# Mutating an antibody Fv against an excisionase-family protein

Target, an excisionase-family DNA binding domain-containing protein from Alphaproteobacteria: MTDFNKTQSPIAVSPNEAARLAGVGRTTLYAALATGELKSLKIGTRRLIKVTAIHDWLQLNEQRNGG

Starting Fv (chains numbered sequentially; H: marks heavy, L: light, and target residues have no prefix): VH: QVQLVQSGAEVKKPGSSVKVSCKASGYTFDEYHYSWVRQAPGQGLEYLGIIMAEEGVANYNEKFKGRVTITADKSTSTAYMELSSLRSEDTAVYYCAREQGFDGSLYSEKNVWGQGTMVTVSS VL: DVVMTQSPLSLPVTLGQPASISCRSSQSLLRSNGDNVLYWFQQRPGQSPRRLIYKASNRDSGVPDRFSGSGSGTDFTLKISRVEAEDVGVYYCMQLLQLPLTFGQGTKLEIK

Computed backbone of the complex, before any changes:
Amino acid sequence: MTDFNKTQSPIAVSPNEAARLAGVGRTTLYAALATGELKSLKIGTRRLIKVTAIHDWLQLNEQRNGG
Amino acid sequence: QVQLVQSGAEVKKPGSSVKVSCKASGYTFDEYHYSWVRQAPGQGLEYLGIIMAEEGVANYNEKFKGRVTITADKSTSTAYMELSSLRSEDTAVYYCAREQGFDGSLYSEKNVWGQGTMVTVSS
Amino acid sequence: DVVMTQSPLSLPVTLGQPASISCRSSQSLLRSNGDNVLYWFQQRPGQSPRRLIYKASNRDSGVPDRFSGSGSGTDFTLKISRVEAEDVGVYYCMQLLQLPLTFGQGTKLEIK
């Protein structure tokens, strides 16, 4: 049984959740973290990615000239 | 003193494996990423892979697919690179290097490289 | 993979004269935030590589001001205003746009 709280969204998520939200594989997400293209932060022992950083990352990739 | 100290030189037979260690000191090990780069005699620099030490997640250069394994041990502040099925072409100096921290921004912190580990693969 | 191409590959220079090394990438290294993720390294004989320049134009701490980096997009230059004996070595550019990280072939600077 799954209940959604559609009026509440997390401000920051785990790397696994970030990959799921962005619609990319874990390898792609961790590569972006490793190069610094995707920003993250650490609170205590947890690495978190702000939802705004995911949006910015996706927006920047959409705008880049082809390669 | 911020430094990376690598294990000593190795001589190996073709078909065997080598595991090189890279011990960090003077800072918090798992706040950084660690890359491995090699240099064959008289040649340029070649990337093997990178590990995010906190998560234990590695990414590998596809050229070495299935032959390279990169790990990190937080309890000893040590990163490892293992290369299997060695060939004579794998003769090189292997370096570890500390990469930027968690926030992904390029930080003006000092770039740190290990001293290098010579691996010689000969019949 | 992003291909990094350096020129020249061999650079003999008279002491006190300027030197210039070019690096070109197969795709733009300019991120949308304005950062060029291009890095310059120096490797002196018998030593590990040392980063000189980060994000195309920023000198690392402790790097002499005779070293400067410039360029954007696909075309980058490392300049040494007055070559000194200690500058002998091989210089590499590197991109951090995407994995795998890739290096130029290297430019060997020698005193003639």
């Amino acid at each position: 049984m799954t209940d959604f709280n559609k009026t509440q969204s997390p401000i920051a998520v785990s790397p696994n959740e970030a990959a799921r939200l962005a619609g990319v594989g874990r390898t792609t997400l961790y590569a972006a973290l490793a190069t610094g293209e995707l920003k993250s932060l650490k609170i205590g022992t947890r690495r978190l990615i702000k939802v705004t950083a995911i949006h910015d990352w996706l927006q920047l990739n959409e705008q880049r000239n082809g390669g | 003193q911020v430094q990376l100290v690598q294990s000593g030189a190795e001589v190996k037979k073709p078909g065997s494996s080598v595991k090189v260690s890279c011990k960090a000191s003077g800072y918090t090990f798992d706040e950084y990423h660690y890359s491995w780069v090699r240099q064959a005699p008289g040649q340029g620099l070649e990337y093997l892979g990178i590990i995010m030490a906190e998560e234990g997640v590695a990414n590998y250069n596809e050229k070495f697919k299935g032959r390279v394994t990169i790990t990190a041990d937080k309890s000893t502040s040590t990163a490892y690179m293992e290369l299997s099925s060695l060939r004579s072409e794998d003769t090189a100096v292997y370096y570890c290097a500390r990469e930027q921290g968690f926030d992904g921004s390029l930080y003006s912190e000092k770039n740190v490289w290990g001293q290098g580990t010579m691996v010689t693969v000969s019949s | 993979d992003v291909v990094m191409t350096q020129s020249p590959l061999s650079l003999p220079v008279t002491l006190g004269q300027p030197a210039s090394i070019s690096c070109r990438s197969s795709q733009s290294l300019l991120r949308s935030n304005g950062d060029n993720v291009l890095y310059w390294f120096q490797q002196r004989p018998g030593q590990s590589p040392r980063r000189l320049i980060y994000k195309a134009s920023n000198r690392d701490s402790g790097v002499p001001d005779r070293f400067s980096g410039s360029g954007s997009g696909t075309d980058f230059t490392l300049k040494i205003s007055r070559v000194e004996a200690e500058d002998v070595g091989v210089y590499y550019c590197m991109q951090l746009l995407q994995l795998p990280l890739t290096f130029g072939q290297g430019t060997k600077l020698e005193i003639k």

Every structure and every verdict on binding below came from computational prediction, not from measurement.

## 1. H:Met52Leu + H:Phe102Ile

With H:Met52Leu + H:Phe102Ile, the predicted interaction was essentially undisturbed. H:Leu52 kept the methionine's packing against target Tyr30 and added Leu33 and Ala34. H:Ile102 retained a backbone hydrogen bond to Arg47, lost the one to Ser40, and leaned on Lys42 instead of Arg47. H:Glu54 lost its salt bridge to Lys42, so gains and losses may have cancelled. The starting design remained the baseline.

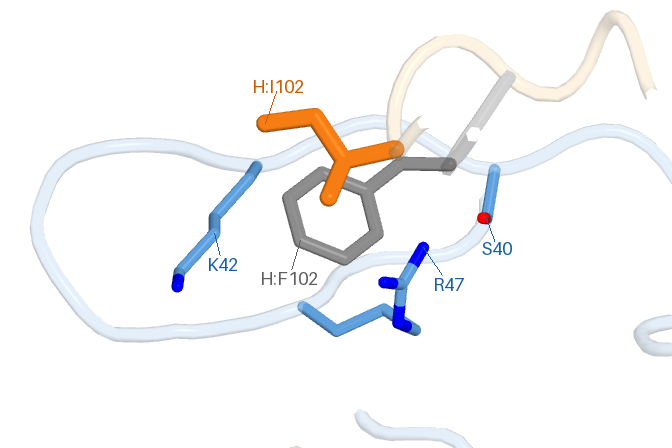
H:Phe102Ile, with the old side chain in gray, the new one in orange, and target Ser40, Lys42 and Arg47 in blue. In every panel, a dashed line is a polar contact in that particular model; a bond that most other predictions lack is treated as absent in the text.

## 2. H:Phe102Trp + L:Arg31Lys

H:Phe102Trp + L:Arg31Lys gave a binder predicted to be on par with the baseline. The larger ring of H:Trp102 lay against Tyr30, Leu33 and Arg47, but the backbone hydrogen bonds disappeared. L:Arg31 had bonded to the Thr35 backbone and rested on Glu37, whereas lysine only grazed them. Broader aromatic contact perhaps offset the polar losses.

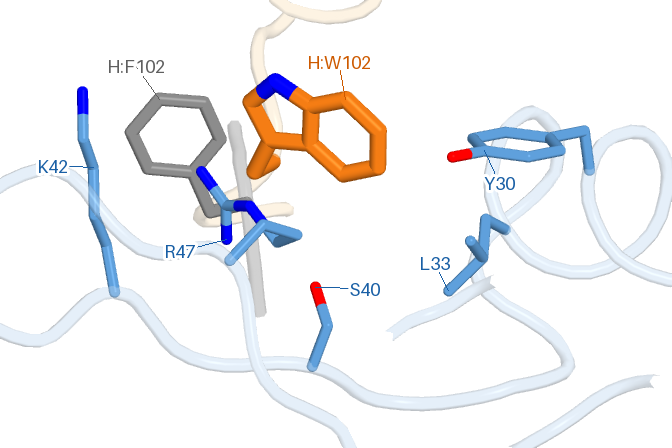
H:Phe102Trp beside target Tyr30, Leu33, Ser40, Lys42 and Arg47.

## 3. H:Ile50Gln + L:Arg31Tyr

Introducing H:Ile50Gln + L:Arg31Tyr lowered the predicted affinity. A polar amide replaced the isoleucine that had covered Ala34, and a rigid ring replaced the arginine beside Thr35 and Glu37. The mutant could not be placed reliably on the target, so no new contacts were available to explain the decline.

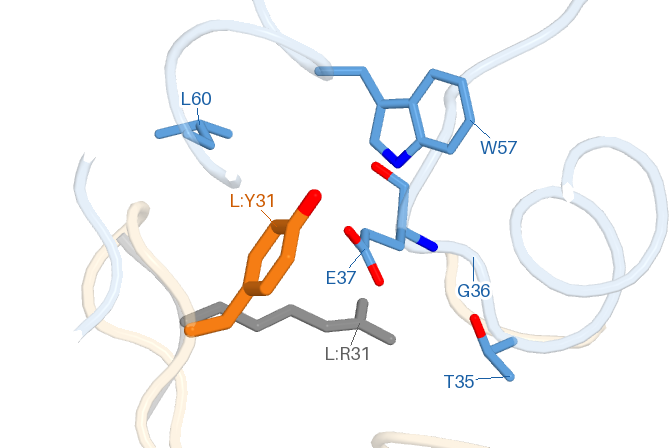
L:Arg31Tyr overlaid on the earlier design's pose, near target Thr35, Gly36, Glu37, Trp57 and Leu60.

## 4. H:Phe102Leu + L:Leu96Thr

Grafting H:Phe102Leu + L:Leu96Thr onto the baseline left its modelled grip about unchanged. H:Leu102 settled against Ala34, giving up the phenylalanine's contacts with Ser40 and Arg47. The shorter L:Thr96 scarcely reached Thr35, which leucine had packed against. Neither original side chain seemed essential in this background.

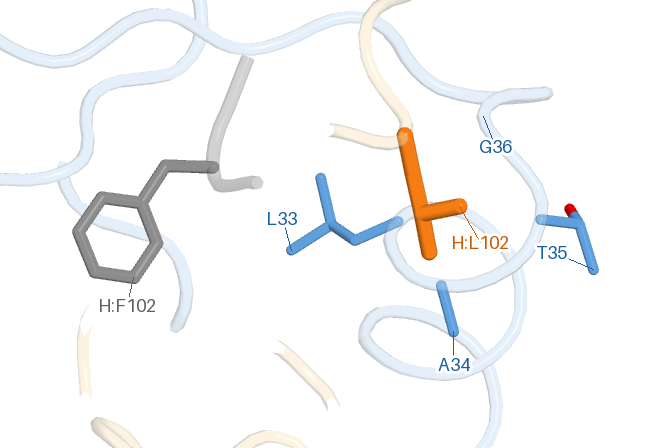
H:Phe102Leu, with the old binder overlaid on the new pose, near target Leu33, Ala34, Thr35 and Gly36.

## 5. H:Gln100Tyr + H:Asp103Leu

Once H:Gln100Tyr + H:Asp103Leu was made, the binder was expected to hold the target about as tightly as the baseline did. H:Tyr100 lost glutamine's hydrogen bond to the Thr35 backbone and merely brushed Ala34. H:Asp103 had hardly reached Ser40, and leucine found no lasting partner. L:Arg31 also came away from Glu37, suggesting that these contacts carried little weight.

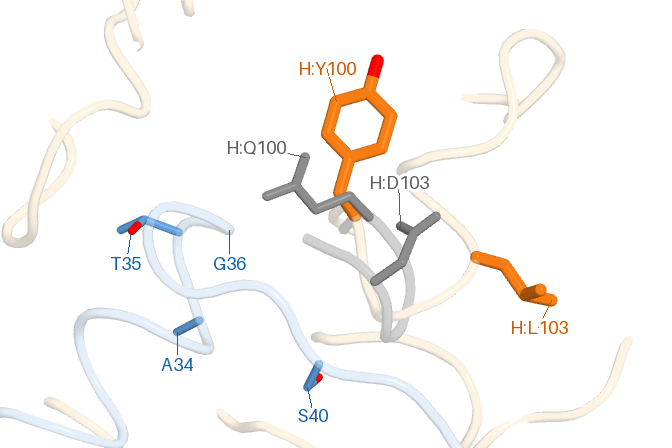
H:Gln100Tyr + H:Asp103Leu with target Ala34, Thr35, Gly36 and Ser40.

## 6. H:Phe102Tyr + L:Leu99Glu

H:Phe102Tyr + L:Leu99Glu left the Fv a weaker binder in the prediction. H:Phe102 had engaged Ser40 and Arg47, while L:Leu99 had sat against Ala31 and Thr35 on a target helix. Burying a carboxylate on that uncharged patch could be costly, but the mutant had no dependable pose, and the added tyrosine hydroxyl could not be excluded as a cause.

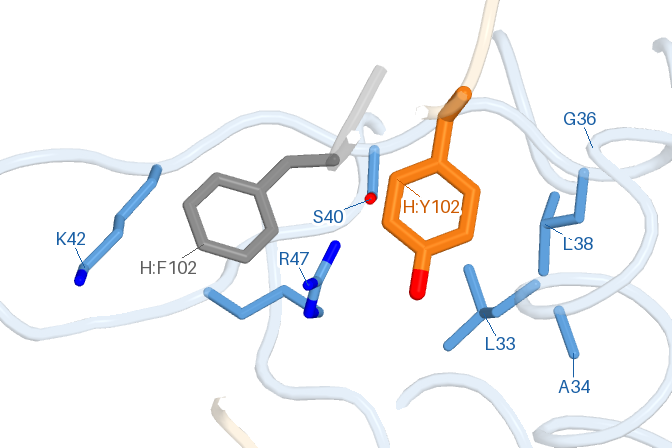
H:Phe102Tyr overlaid on the earlier design's pose, among target residues including Leu33, Ser40, Lys42 and Arg47.

## 7. H:Val57Tyr + L:Leu96Gln

After H:Val57Tyr + L:Leu96Gln, the computed interaction stayed much the same. In CDR-H2, H:Tyr57 preserved valine's contact with Tyr30 and extended to Arg26, packing and hydrogen bonding there. L:Gln96 gave up most of the contact with Thr35. Reaching a new target residue thus brought no net gain.

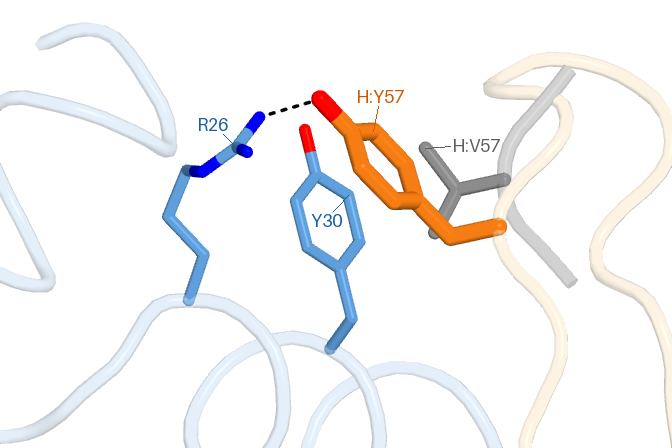
H:Val57Tyr beside target Arg26 and Tyr30.

## 8. H:Met52Asp + H:Glu54Gln

H:Met52Asp + H:Glu54Gln produced a binder modelled as roughly level with the baseline. H:Glu54 had formed salt bridges with Lys42 and Arg47, whereas neutral glutamine bonded to the Thr45 backbone. H:Asp52 stayed against Tyr30 and paired with Arg47, so the relocated negative charge may have compensated.

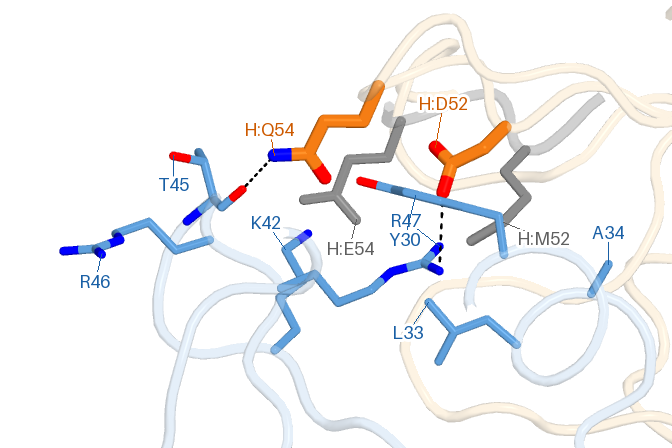
H:Met52Asp + H:Glu54Gln among target residues including Tyr30, Lys42, Thr45 and Arg47.

## 9. H:Met52Trp + H:Phe102Thr

Introducing H:Met52Trp + H:Phe102Thr roughly preserved the predicted affinity. H:Trp52 spread beyond Tyr30 onto Ala31 and Ala34, while H:Thr102 only skimmed Ser40, Leu41 and Arg47. The pose shifted, parting H:His33 from Ala34 and breaking the H:Glu54 salt bridge to Lys42. The extra helix coverage apparently came at a price elsewhere.

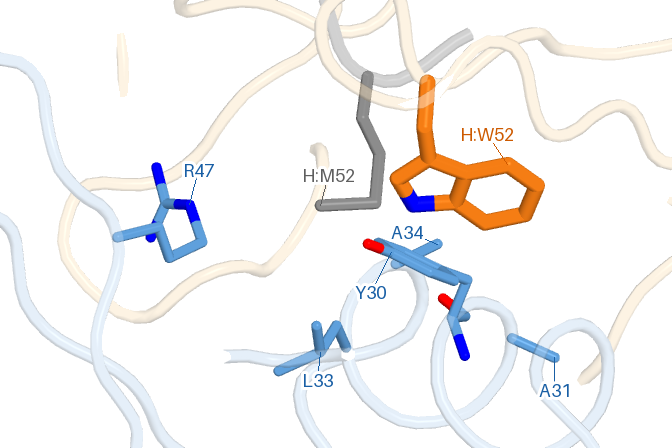
H:Met52Trp with target Tyr30, Ala31, Leu33, Ala34 and Arg47.

## 10. H:Glu54Pro + H:Asp103Ser

Grafting H:Glu54Pro + H:Asp103Ser onto the baseline made little difference to its computed grip. Neither new residue held a stable contact, so the salt bridges from H:Glu54 to Lys42 and Arg47 vanished, as did the faint contact of H:Asp103 with Ser40. The contacts did not explain why this was tolerated.

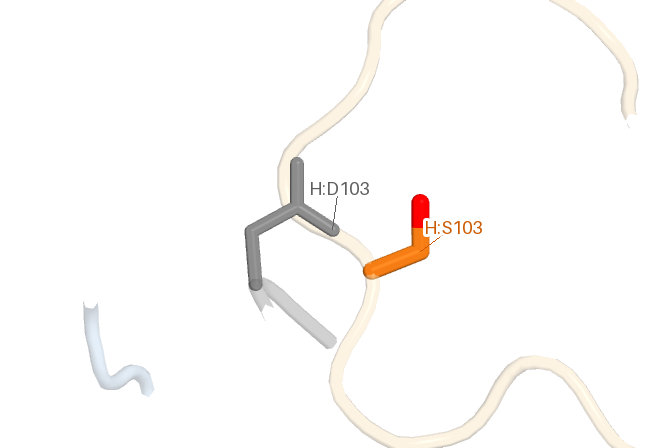
H:Asp103Ser, with the old binder overlaid on the new pose and no target residue near enough to draw.

## 11. H:Asn59Gln + L:Arg31Gly

Once H:Asn59Gln + L:Arg31Gly was made, the binder was predicted to grip far more tightly than the baseline. H:Asn59 had barely reached Thr27 and Ala31. Longer by a methylene, glutamine hydrogen bonded to the Thr27 backbone and packed against Thr27, Tyr30 and Ala31.

L:Gly31 surrendered the arginine's interactions and only grazed Glu37 and Arg64, but nearby residues engaged. The backbones of L:Leu30 and L:Ser32 bonded to Arg64 and Glu37, respectively, and L:Leu97 met Glu37, although L:Leu96 loosened from Thr35. Removing the long side chain plausibly let CDR-L1 approach more closely. The mutations' contributions could not be separated, and both were carried forward as the new baseline.

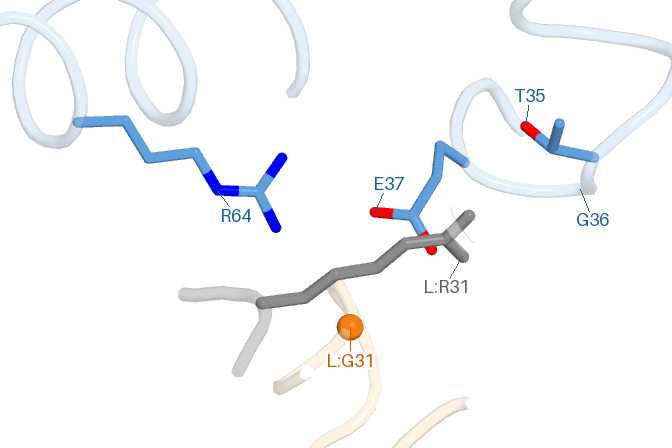
L:Arg31Gly near target Thr35, Gly36, Glu37 and Arg64.

## 12. H:Met52Ser + L:Leu96Lys

H:Met52Ser + L:Leu96Lys left the Fv a much weaker predicted binder. In the new baseline, H:Met52 covered Tyr30, Leu33 and Ala34, a patch with which the small serine kept no steady contact. H:Gln59 lost its bond to Thr27, and H:Glu55 its packing against Arg47. Since L:Lys96 actually increased contact with Thr35, the uncovered hydrophobic patch seemed the likelier cause.

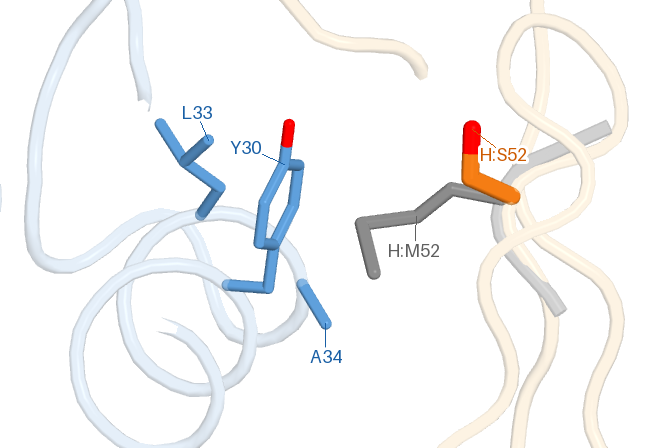
H:Met52Ser beside target Tyr30, Leu33 and Ala34.

## 13. H:Met52Leu + H:Phe102Ile

Due to H:Met52Leu + H:Phe102Ile, the modelled interaction was severely undermined. Methionine had lain across Tyr30, Leu33 and Ala34, and phenylalanine against Leu33 and Arg47. No trustworthy pose emerged to show what their replacements did. The same pair had been neutral in mutant 1, so the revised interface was perhaps less forgiving of changes in shape.

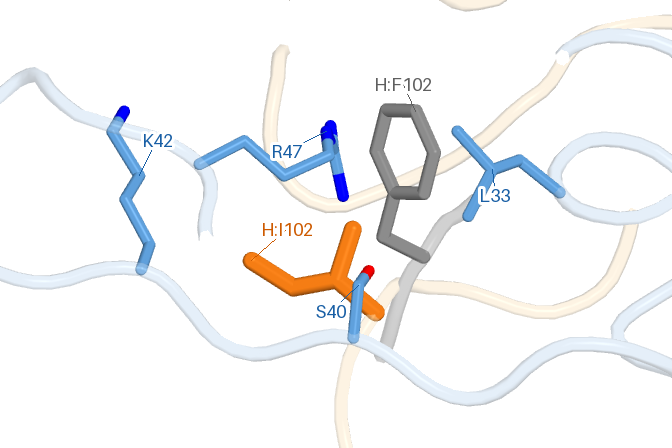
H:Phe102Ile with target Leu33, Ser40, Lys42 and Arg47.

## 14. H:His33Phe + H:Gln59Asn

H:His33Phe + H:Gln59Asn gave a binder expected to be far poorer than the baseline. H:His33 in CDR-H1 had rested on Ala34, and H:Gln59 had engaged Thr27, Tyr30 and Ala31. Returning to asparagine probably sacrificed that reach, but the mutant's placement was uncertain and the larger phenyl ring may also have contributed.

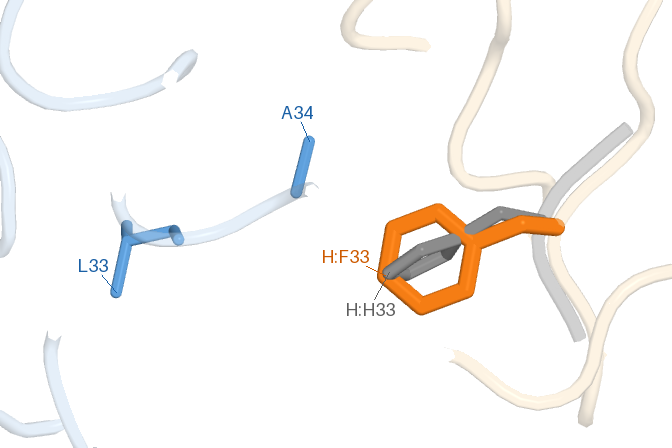
H:His33Phe overlaid on the earlier design's pose, beside target Leu33 and Ala34.

## 15. H:Val57Glu + L:Leu96Lys

Introducing H:Val57Glu + L:Leu96Lys raised the predicted affinity. H:Glu57 maintained valine's packing against Tyr30 and added a salt bridge to Arg26, though H:Glu55 left Tyr30. L:Lys96, like the leucine before it, made only glancing contact around Thr35. Charge pairing was the more plausible source of the gain, consistent with uncharged tyrosine reaching Arg26 without net benefit in mutant 7, albeit in another background. Both mutations entered the baseline.

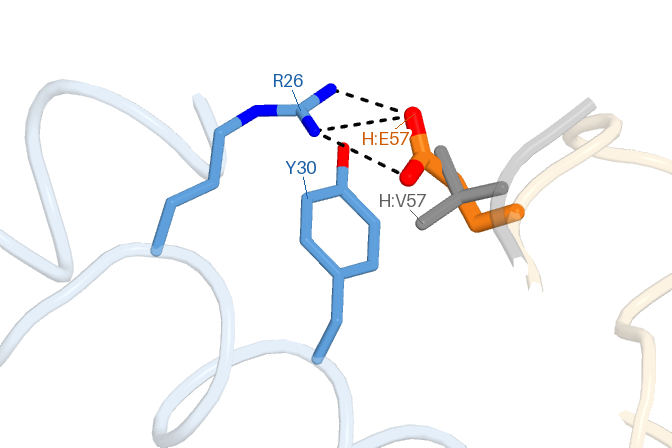
H:Val57Glu beside target Arg26 and Tyr30.

## 16. H:Phe102Val + L:Ser32Thr

Grafting H:Phe102Val + L:Ser32Thr onto the baseline greatly loosened its modelled grip. Valine scarcely reached Arg47, against which the phenyl ring had rested. L:Thr32 still bonded to Glu37 and gained packing against Trp57 and Leu60, but lacked serine's hydrogen bond to Lys39. Either loss might have outweighed the added packing.

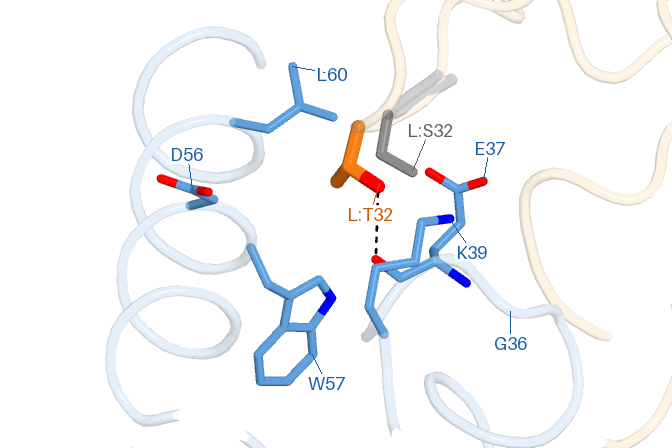
L:Ser32Thr among target residues including Glu37, Lys39, Trp57 and Leu60.

## 17. H:Glu57Met + L:Gly31Trp

Once H:Glu57Met + L:Gly31Trp was made, the binder was predicted to hold on far more loosely than the baseline. H:Met57 stayed on Tyr30 but could not form a salt bridge with Arg26. L:Trp31 pressed against Thr35, Gly36 and Glu37, where glycine had made little contact. H:Met52 lost Leu33, and H:Glu55 lost its packing and salt bridge with Arg47. The missing charge, the added bulk or both may have unsettled the interface.

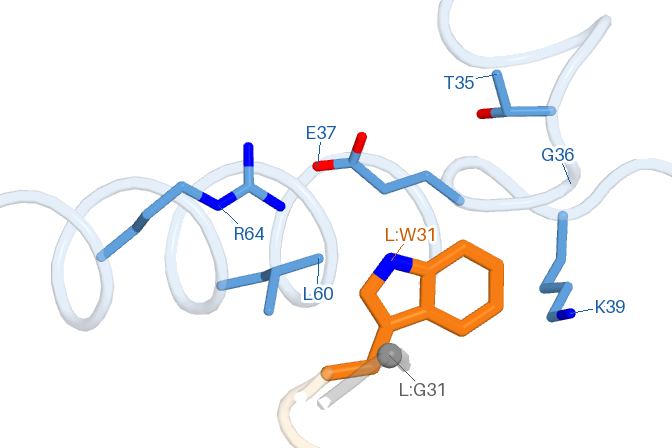
L:Gly31Trp among target residues including Thr35, Gly36, Glu37 and Arg64.

## 18. H:Gln59Leu + L:Leu97Trp

H:Gln59Leu + L:Leu97Trp left the Fv a far weaker binder by prediction. H:Leu59 still covered Thr27, Tyr30 and Ala31, but had no side-chain amide to bond with the Thr27 backbone. L:Trp97 kept Arg64 and lost Glu37. L:Ser32 also lost its backbone bond to Glu37 and its bond to Lys39, while H:Met52 slipped off Leu33. Packing seemingly could not substitute for the hydrogen bonds.

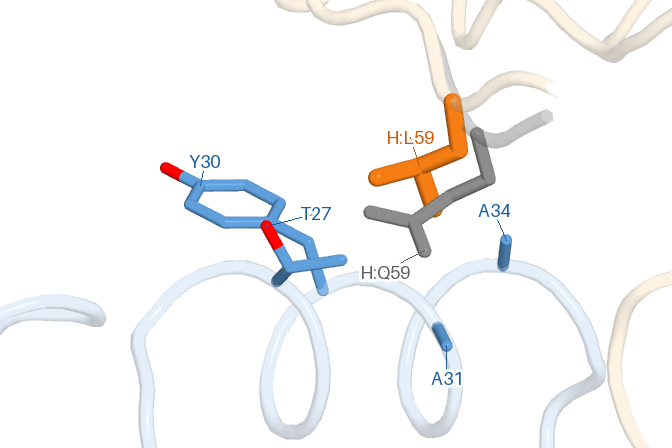
H:Gln59Leu beside target Thr27, Tyr30, Ala31 and Ala34.

## The best design and what the target favored

Mutant 15 was the best overall, carrying H:Val57Glu + H:Asn59Gln + L:Arg31Gly + L:Leu96Lys. It was predicted to bind far better than the start, with a confidently modelled interface.

Final sequence: VH: QVQLVQSGAEVKKPGSSVKVSCKASGYTFDEYHYSWVRQAPGQGLEYLGIIMAEEGEAQYNEKFKGRVTITADKSTSTAYMELSSLRSEDTAVYYCAREQGFDGSLYSEKNVWGQGTMVTVSS VL: DVVMTQSPLSLPVTLGQPASISCRSSQSLLGSNGDNVLYWFQQRPGQSPRRLIYKASNRDSGVPDRFSGSGSGTDFTLKISRVEAEDVGVYYCMQKLQLPLTFGQGTKLEIK

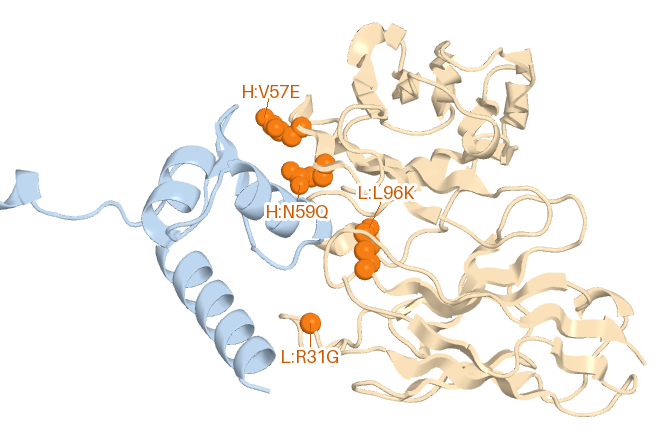
The whole final complex, with the target in pale blue, the binder in pale orange and side chains that differ from the start as orange spheres.

Along the target's helical face from Arg26 to Thr35, the predictions favored a largely nonpolar center with polar anchors beside it. H:Met52 covered Tyr30, Leu33 and Ala34, supported by H:His33 on Ala34 and L:Leu99 on Ala31 and Thr35. The anchors were an acid, H:Glu57, facing Arg26, and an amide, H:Gln59, long enough to reach the Thr27 backbone. On the basic strands, H:Glu54 paired with Lys42 and Arg47, while H:Glu55 and the ring of H:Phe102 met Arg47, although H:Glu54 had been dispensable in the starting design.

Around Glu37, Lys39 and Arg64, the predictions favored small CDR-L1 residues, L:Gly31 and L:Ser32. Hydrogen bonds came from the L:Leu30 backbone, L:Ser32 and L:Asn33, with L:Leu97 packing alongside.

The disfavored mutants included those with aromatic rings at light-chain position 31, an acid replacing L:Leu99, or a shorter or nonpolar substitute for H:Gln59. Replacements of H:Met52 and H:Phe102 were mostly tolerated at the start, but accompanied large predicted losses in the improved designs. Because the mutations came in pairs, each single-position preference remained an inference.